Designing a minibinder against protoporphyrinogen oxidase

The target is protoporphyrinogen oxidase from Bacillales, possibly a single domain of it: MTITVKTLERCNKETEETLAVETPEFLQQKLAYLKEHQEEFLYAASDDFANLKMDAVVLEFDETFKVYTALFGLRLQKKVSAQLKAYLRDNLKGMLGSSSAMFAGDEGIWEINVALDAMKGFSGEETIQQAYELLLGFVTGMLGEIEGQ

The starting minibinder is: SERELAKMVPKVVTSLEQKGLIEEYDEDDLEFYEELAEKVMEKIDERGLKSPEDFLDIIKEALQ

A model of the two together, with the target as the first chain:
């Protein structure tokens, strides 16, 4: 499956200012770009995310845990908390900083933070496109388990 | 920084719960973790941070 992005922006972590608006060609860049530019994060909007109940996705290298991390909102009800947390526990390697999930009651959305390094199939040699595709597969599995109840 | 702590604290708490090192937390709310991160920052400012074990101890104390 090939992701199609509507927008792809490199941003500064501290100021959140857009440094550059990138073309889809940037998806072919190595994910390691984010490790080499740790003061940046990558912001992406896509219908592929929206189809999985996700908001825009932030990718960045987490300097504290030394992992590539994805941050996104997930439009699921608060009542799925146990199923959501079970999925994160059962489908990520047991490493420090592998995930968090917090419900933002004023927005009605889960704020999810997951380490790509903890996902099955992660190698560290992915392109940015491949990293997004890994994430989409992970969330597809999550929705399949939660909605299959 | 406060921004980094806001991301770090929930991940550490989640990891501690998954390892059975603390009791499962019933609070899912973003506001709870924001307040927790503020408490953690205050404790770090008071005592300093010498090791990763100090950080875990600080988080455990803030959860009380």
């Amino acid at each position: 499956m090939t992701i199609t992005v509507k927008t792809l922006e490199r941003c500064n972590k501290e100021t959140e200012e857009t440094l550059a608006v990138e073309t889809p060609e940037f998806l072919q860049q190595k994910l390691a770009y984010l490790k080499e530019h740790q003061e940046e994060f990558l912001y992406a909007a896509s219908d592929d995310f929206a189809n999985l109940k996700m908001d825009a996705v932030v990718l960045e290298f987490d300097e504290t845990f030394k992992v590539y991390t994805a941050l996104f909102g997930l439009r699921l009800q608060k009542k799925v908390s146990a199923q959501l947390k079970a999925y994160l526990r059962d489908n990520l390697k047991g490493m420090l900083g592998s995930s968090s999930a917090m419900f933002a009651g004023d927005e009605g959305i889960w704020e999810i933070n997951v380490a790509l390094d903890a996902m099955k199939g992660f190698s560290g040699e992915e392109t940015i496109q491949q990293a997004y595709e890994l994430l989409l597969g992970f969330v597809t599995g999550m929705l399949g388990e939660i909605e299959g109840q | 920084s406060e921004r980094e702590l806001a991301k770090m604290v929930p991940k550490v708490v989640t990891s501690l719960e998954q390892k059975g090192l603390i009791e499962e937390y019933d609070e899912d709310d973003l506001e709870f973790y924001e307040e927790l991160a503020e408490k953690v920052m205050e404790k770090i400012d008071e005592r300093g941070l010498k090791s990763p074990e100090d950080f875990l101890d600080i988080i455990k104390e803030a959860l009380q």

Every structure and outcome here is a computer prediction, not a laboratory measurement.

If phenylalanine in place of the binder's Asp28 were the only difference from the starting design, our first baseline, would predicted binding stay the same? Yes, about the same. This loop aspartate hydrogen-bonds to target Ser81, forms a salt bridge with target Lys85 and pairs backbones with target Phe103. Phenylalanine only grazes that patch, but binder Tyr25 gains a backbone hydrogen bond to Lys85, which may compensate. The baseline stays.

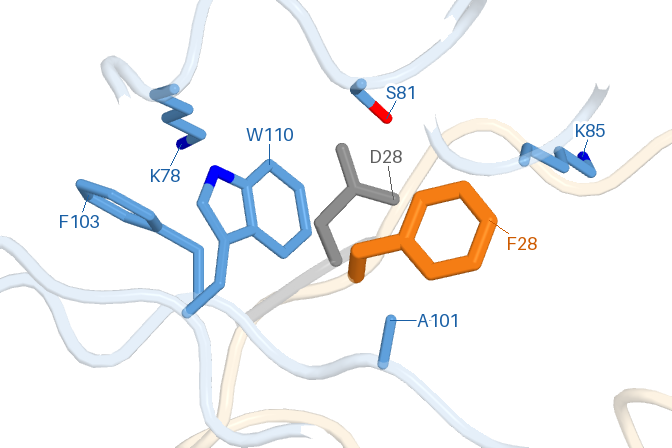
Phenylalanine in place of Asp28 near target Ser81, Lys85 and Phe103, with the old side chain gray, the new one orange and target residues blue. In every panel, a dashed line is a polar contact in that particular model; the description keeps to bonds found in a majority of the models.

Should tyrosine in place of Leu30 go into an affinity-maturation round? It is optional, as predicted binding seems unaffected, and it is left out. In the binder's second helix, leucine rests against target Met102 and Ala104 and pairs backbones with target Phe103. Tyrosine keeps Met102 and hydrogen-bonds to target Glu111, but the Phe103 pairing goes, apparently an even trade.

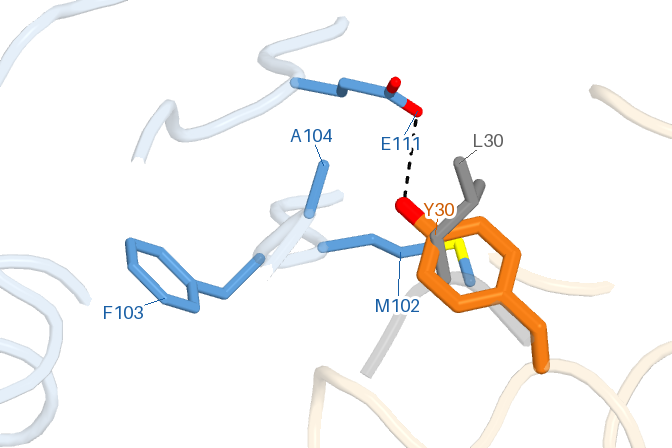
Tyrosine in place of Leu30, with target Met102, Phe103, Ala104 and Glu111.

Do arginine in place of Lys11 and alanine in place of Asp28 weaken or strengthen predicted binding? They strengthen it, and this variant becomes the baseline. From the first helix, arginine keeps lysine's contact with target Phe65 and its hydrogen bonds to target Thr69 and the Gly97 backbone. It gives up target Asn113 but adds a salt bridge to target Asp62. Alanine sheds the aspartate's bonds, so arginine is the likelier contributor, though the pair cannot be separated.

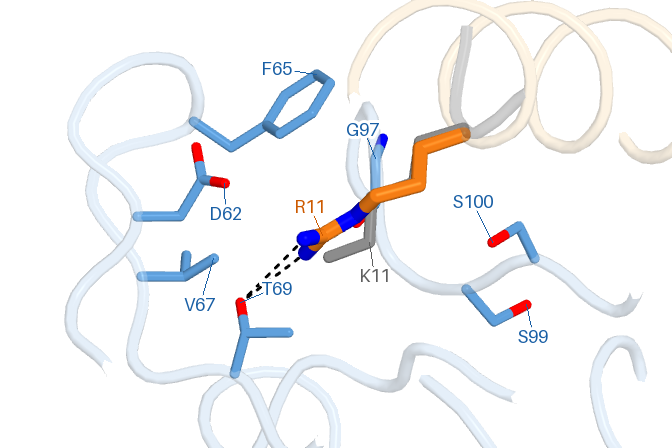
Arginine in place of Lys11, with target Asp62, Phe65, Thr69 and Gly97.

Would a variant with tyrosine in place of Arg3, valine in place of Arg11, arginine in place of Thr14 and glutamate in place of Gln18 bind less well than the baseline? Yes, it is predicted to, and it is dropped. It has no reliable placement on the target, so its contacts are unknown. Valine cannot reproduce arginine's polar bonds, one plausible cause among several.

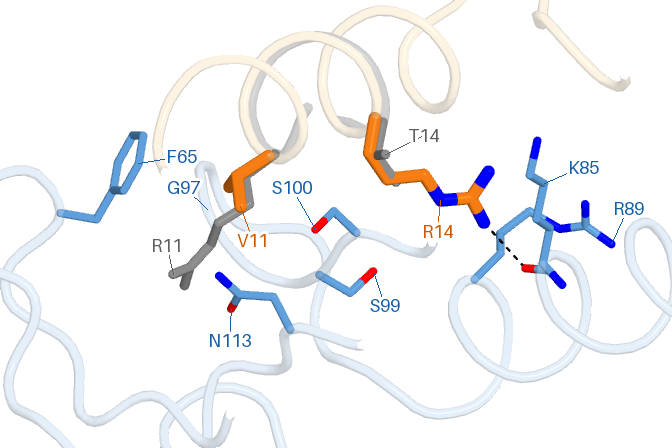
Valine in place of Arg11 and arginine in place of Thr14, with target Phe65, Gly97 and Ser99.

What is the predicted consequence of histidine in place of Arg11 and leucine in place of Glu24? Greatly reduced binding, again with an uncertain position, so neither is kept. Glu24 only brushes target Arg89, which casts suspicion on histidine, shorter than arginine and usually uncharged.

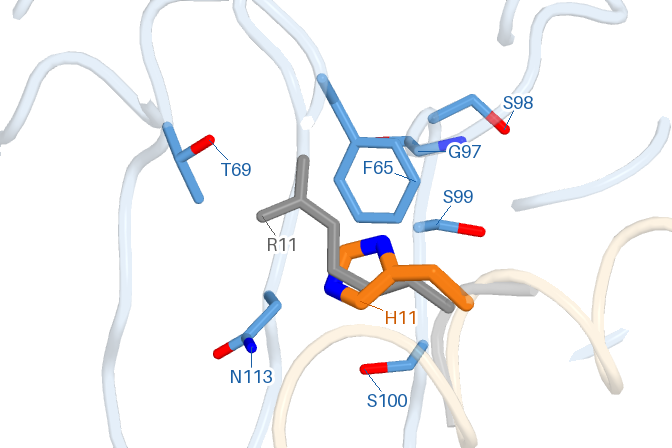
Histidine in place of Arg11, with target Phe65, Thr69 and Gly97.

With only glutamate in place of Asp26, would predicted binding remain the same? Yes, roughly, and the baseline stands. Both acids sit in the loop at the fringe of target Ser81 and Lys85, and the extra length finds no partner.

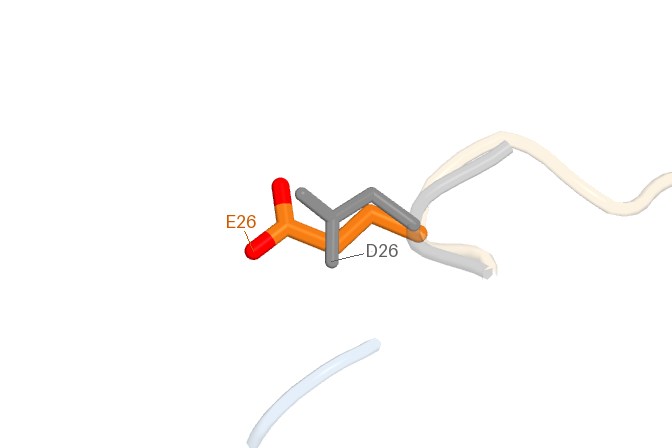
Glutamate in place of Asp26, with no target residue close enough to draw.

Should lysine in place of Arg11, serine in place of Thr14, aspartate in place of Ala28 and glutamine in place of Leu30 go forward? No, together they seem to undermine predicted binding. Lysine lacks the salt bridge to target Asp62, serine loosens from target Ser99, and polar glutamine abandons leucine's hydrophobic contacts. The aspartate's new salt bridge to target Lys78 apparently cannot make up for these losses.

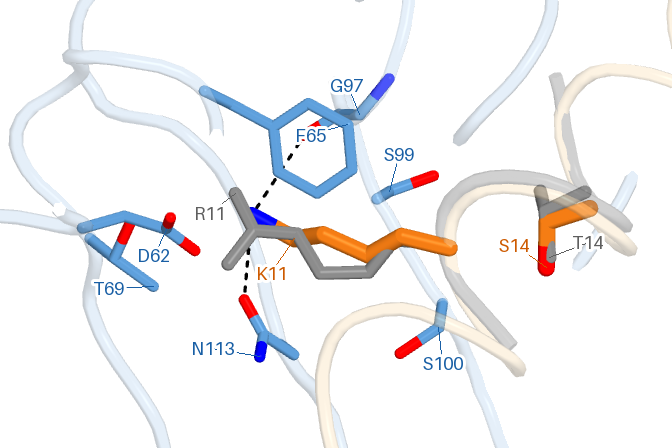
Lysine in place of Arg11 and serine in place of Thr14, with target Asp62, Ser99 and Asn113.

Do glutamate in place of Ser15 and lysine in place of Gln18 weaken or strengthen predicted binding? They weaken it greatly, leaving no trustworthy docking, and are discarded. Serine nestles against target Leu96 and hydrogen-bonds to the target's Gly97 backbone, where glutamate may not fit. Lysine would also bring positive charge toward target Arg89, which Gln18 touches.

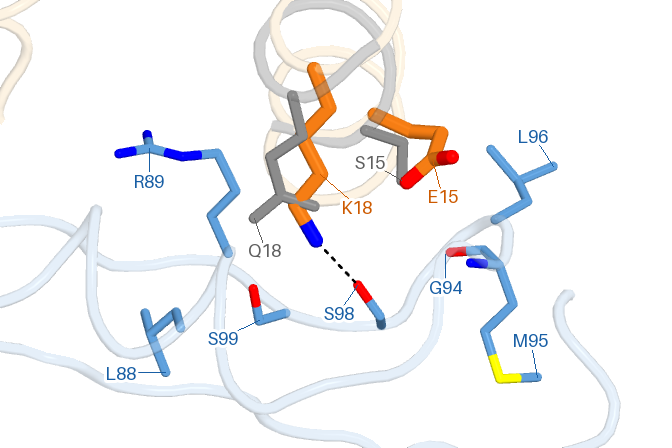
Glutamate in place of Ser15 and lysine in place of Gln18, with target Arg89 and Leu96.

Would a variant with glutamine in place of Thr14 bind less well? No, it is predicted to bind better and becomes the baseline. Threonine simply leans on target Ser99, whereas glutamine lies along target Ser100 and hydrogen-bonds to the target's Ala101 backbone. Its longer reach probably lets the amide engage this strand. Binder Arg11 also gains target Ser100 and Asn113, though binder Leu30 loses its backbone pairing.

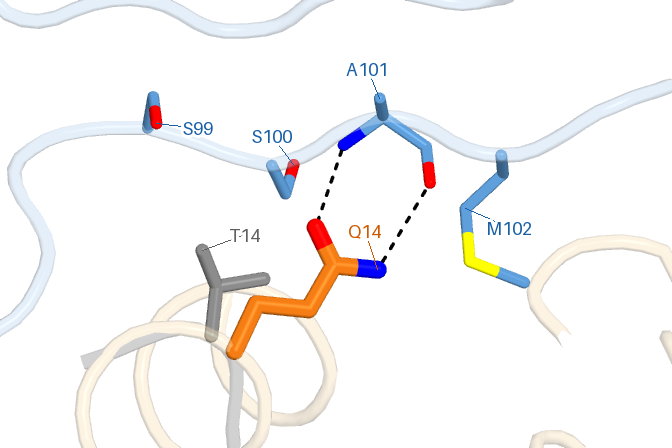
Glutamine in place of Thr14, with target Ser99, Ser100 and Ala101.

What follows from alanine in place of Pro10, aspartate in place of Ala28, valine in place of Leu30 and valine in place of Leu56? Enhanced predicted binding, and all four enter the baseline. Asp28 recovers its original bonds to target Ser81, Lys85 and Phe103, while Val30 touches target Met102 and restores its own backbone pairing with Phe103. Alanine keeps proline's contact with Met102 and generally suits a helix better. Val56, in the third helix, recedes from target Leu96. No single mutation can claim the gain.

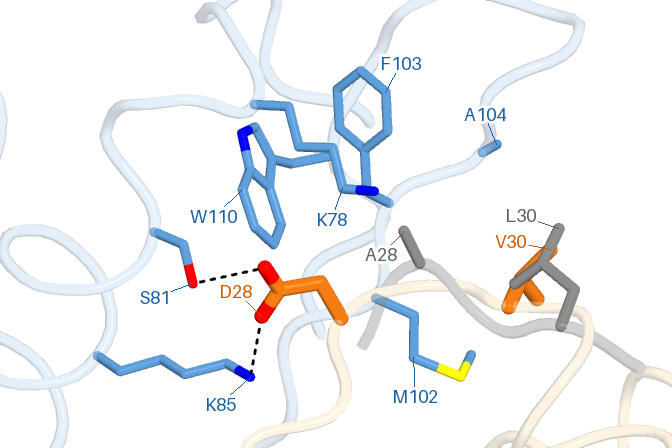
Aspartate in place of Ala28 and valine in place of Leu30, with target Ser81, Lys85, Met102 and Phe103.

With alanine in place of Val12, lysine in place of Glu27, serine in place of Asp29 and phenylalanine in place of Val56, would predicted binding remain the same? No, it would decrease, so the baseline holds. Alanine largely gives up valine's hydrophobic contact with target Phe65 and Leu96, and serine loses the salt bridge to target Lys78. Either could matter. Lys27 retains the backbone bond to target Lys85, and Phe56 finds no lasting contact.

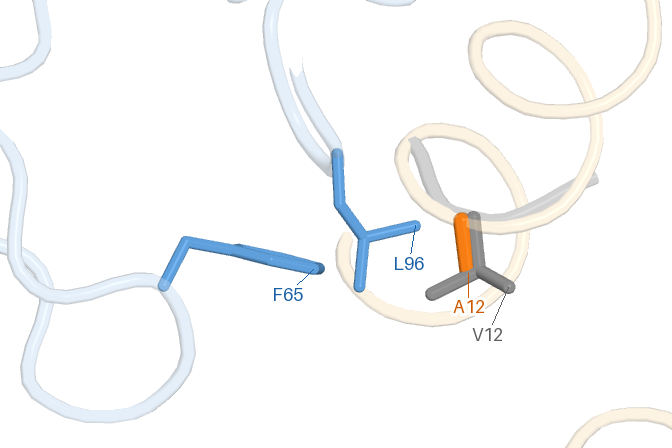
Alanine in place of Val12, with target Phe65 and Leu96.

Should threonine in place of Ser15 go into affinity maturation? No, it seems to undermine predicted binding severely. Threonine keeps serine's contacts with target Leu96 and Gly97, so these do not explain the drop. Bonds shift in the binder's loop, and the added methyl group may crowd a close fit, but that is conjecture.

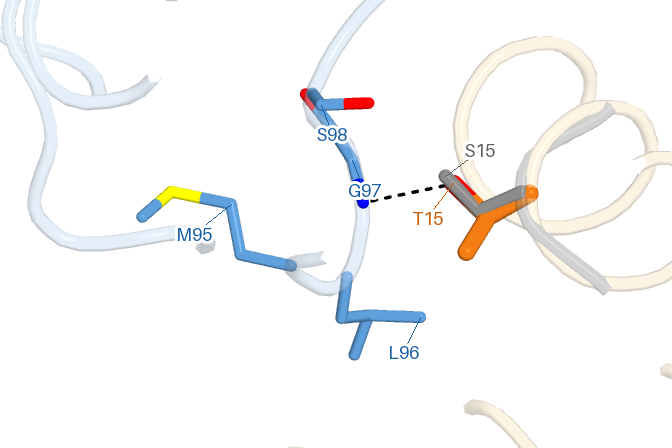
Threonine in place of Ser15, with target Leu96, Gly97 and Ser98.

Does isoleucine in place of Ala10 weaken or strengthen predicted binding? It weakens it, and alanine stays. Both touch target Met102, but with isoleucine, binder Arg11 loses target Asn113 and binder Lys19 loses target Gly94. The bulkier side chain may nudge the helix out of position.

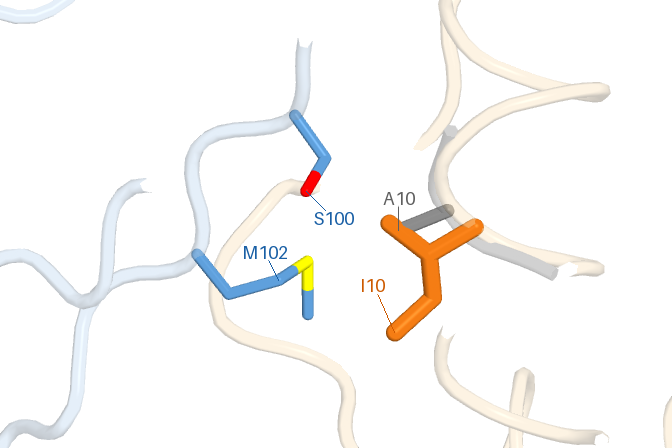
Isoleucine in place of Ala10, with target Ser100 and Met102.

Would a variant with glutamine in place of Arg11 bind less well? Yes, it is predicted to, and arginine is retained. Glutamine still touches target Phe65 and bonds to the target's Gly97 backbone, but loses target Asp62, Thr69 and Asn113. As the only mutation, it gives the clearest evidence that arginine's reach and charge matter.

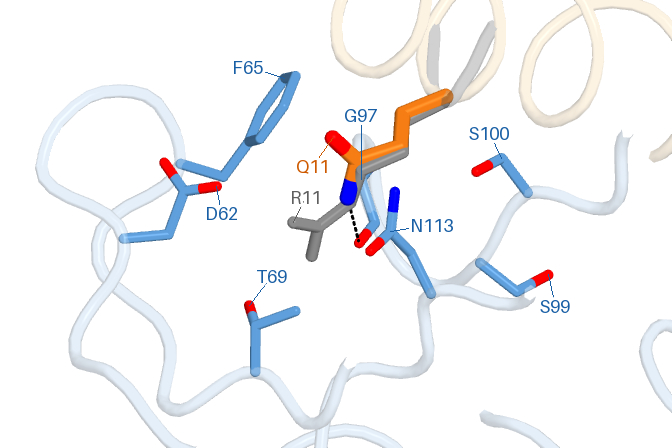
Glutamine in place of Arg11, with target Asp62, Phe65, Thr69 and Gly97.

What is the predicted effect of glutamine in place of Ala10, lysine in place of Arg11, serine in place of Gln14 and glutamate in place of Asp29? Greatly reduced binding, so none is kept. Lysine holds the salt bridge to target Asp62 this time but loses the hydrogen bonds to target Thr69 and Gly97, suggesting that charge alone is insufficient. Serine drops the bond to the target's Ala101 backbone, which Gln10 takes over, and Glu29 still pairs with target Lys78. The blame cannot be assigned to one mutation.

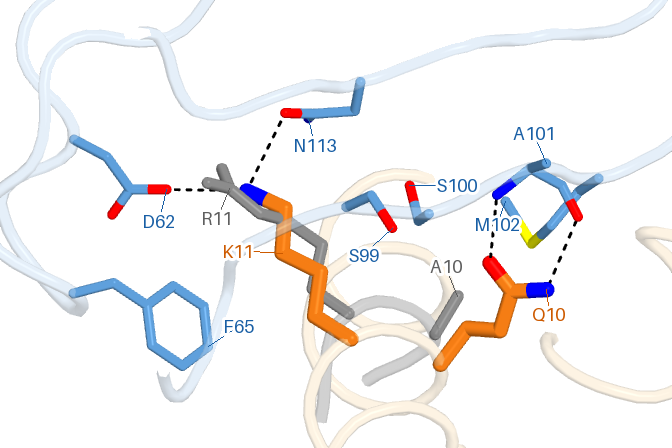
Lysine in place of Arg11 and glutamine in place of Ala10, with target Asp62, Ala101 and Met102.

With tyrosine in place of Arg3, glutamate in place of Lys7, isoleucine in place of Arg11 and tyrosine in place of Glu27, would predicted binding remain the same? No, it would fall steeply, and the variant is set aside. Isoleucine touches target Phe65 but makes none of arginine's polar bonds. Tyr3 turns a salt bridge with target Glu111 into a hydrogen bond, Tyr27 loses the backbone bond to target Lys85, and Glu7 stays peripheral. The combined polar losses probably account for the fall.

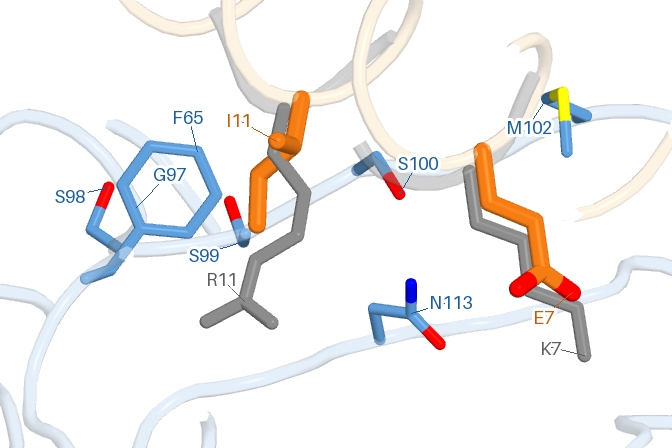
Isoleucine in place of Arg11 and glutamate in place of Lys7, with target Phe65, Gly97 and Met102.

Should methionine in place of Arg3, asparagine in place of Ala10, glutamate in place of Arg11 and tryptophan in place of Tyr33 go forward? No, they seem to undermine predicted binding badly, and the binder has no dependable position. Glutamate could repel target Asp62, methionine cannot form the salt bridge to target Glu111, and the other mutations replace residues touching target Met102.

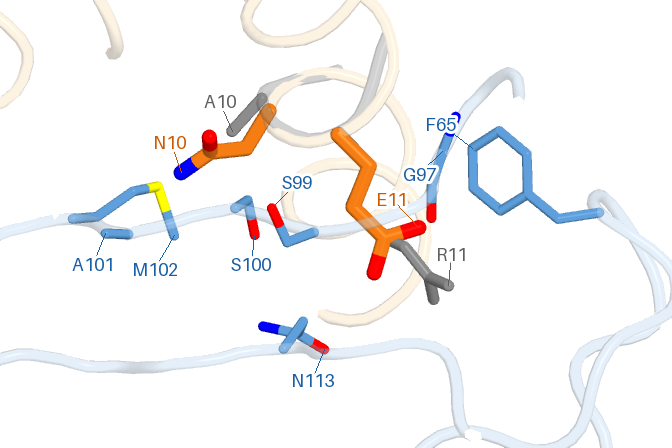
Glutamate in place of Arg11 and asparagine in place of Ala10, overlaid on the baseline's pose, with target Phe65, Gly97 and Met102.

Does isoleucine in place of Glu2 weaken or strengthen predicted binding? It strengthens it, and this variant becomes the baseline. Neither residue makes a lasting contact with the target, so the contacts leave the gain unexplained.

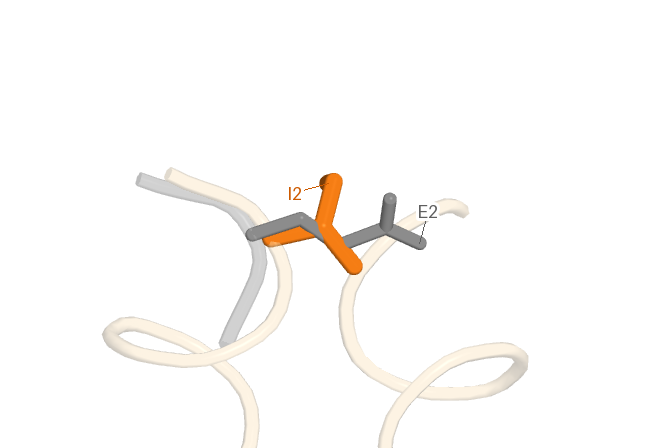
Isoleucine in place of Glu2, with no target residue close enough to draw.

Would a variant with aspartate in place of Lys7 bind less well? No, it is predicted to bind about as well, and lysine stays. Lysine only skims the target here. Aspartate sits near the like charge of target Glu111, yet this edge position seems to tolerate it.

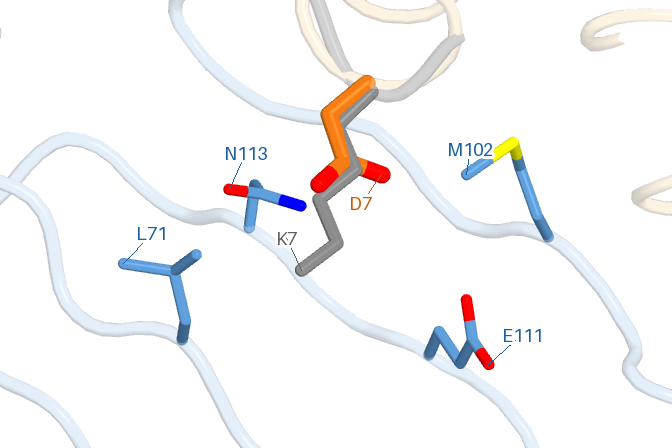
Aspartate in place of Lys7, with target Leu71, Met102, Glu111 and Asn113.

The best design overall carries Ile2, Ala10, Arg11, Gln14, Val30 and Val56, with Asp28 restored. It is predicted to bind far better than the starting design, and its interface is modelled with confidence: SIRELAKMVARVVQSLEQKGLIEEYDEDDVEFYEELAEKVMEKIDERGLKSPEDFVDIIKEALQ

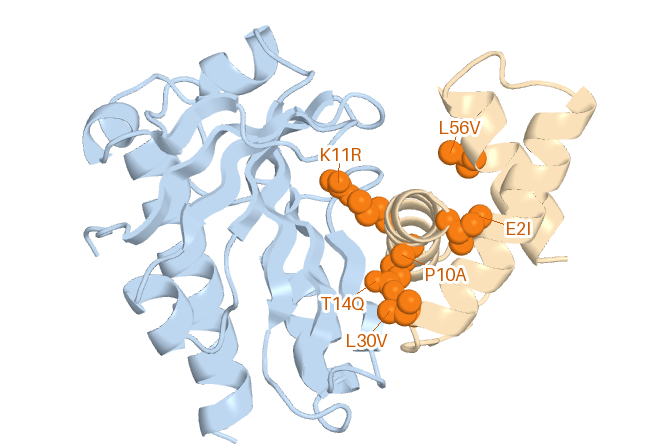
The final complex, with the target pale blue, the binder pale orange and side chains that differ from the start as orange spheres.

For this target, the predictions favor a first helix anchored by arginine at position 11, whose length and charged tip link target Asp62, Thr69 and Gly97 while it lies against target Phe65. Around it they favor glutamine at 14 to reach the target's Ala101 backbone, serine at 15 beside target Leu96, and alanine over isoleucine at 10. Hydrophobic Met8 and Val12 cover target Phe65, Arg3 pairs with target Glu111 and Gln18 touches target Arg89, though none of these is tested alone.

Further along, the favored design offers Asp28 and Asp29 to target Lys85 and Lys78, and sets Val30 and Tyr33 against target Met102. Binder positions 7, 26 and 28 tolerate the single mutations tried, as does 30 with tyrosine, while isoleucine at 2 is favored for no visible reason. The predictions argue most clearly against replacing Arg11, enlarging Ser15 even by a methyl group, or putting a bulky branched side chain at position 10.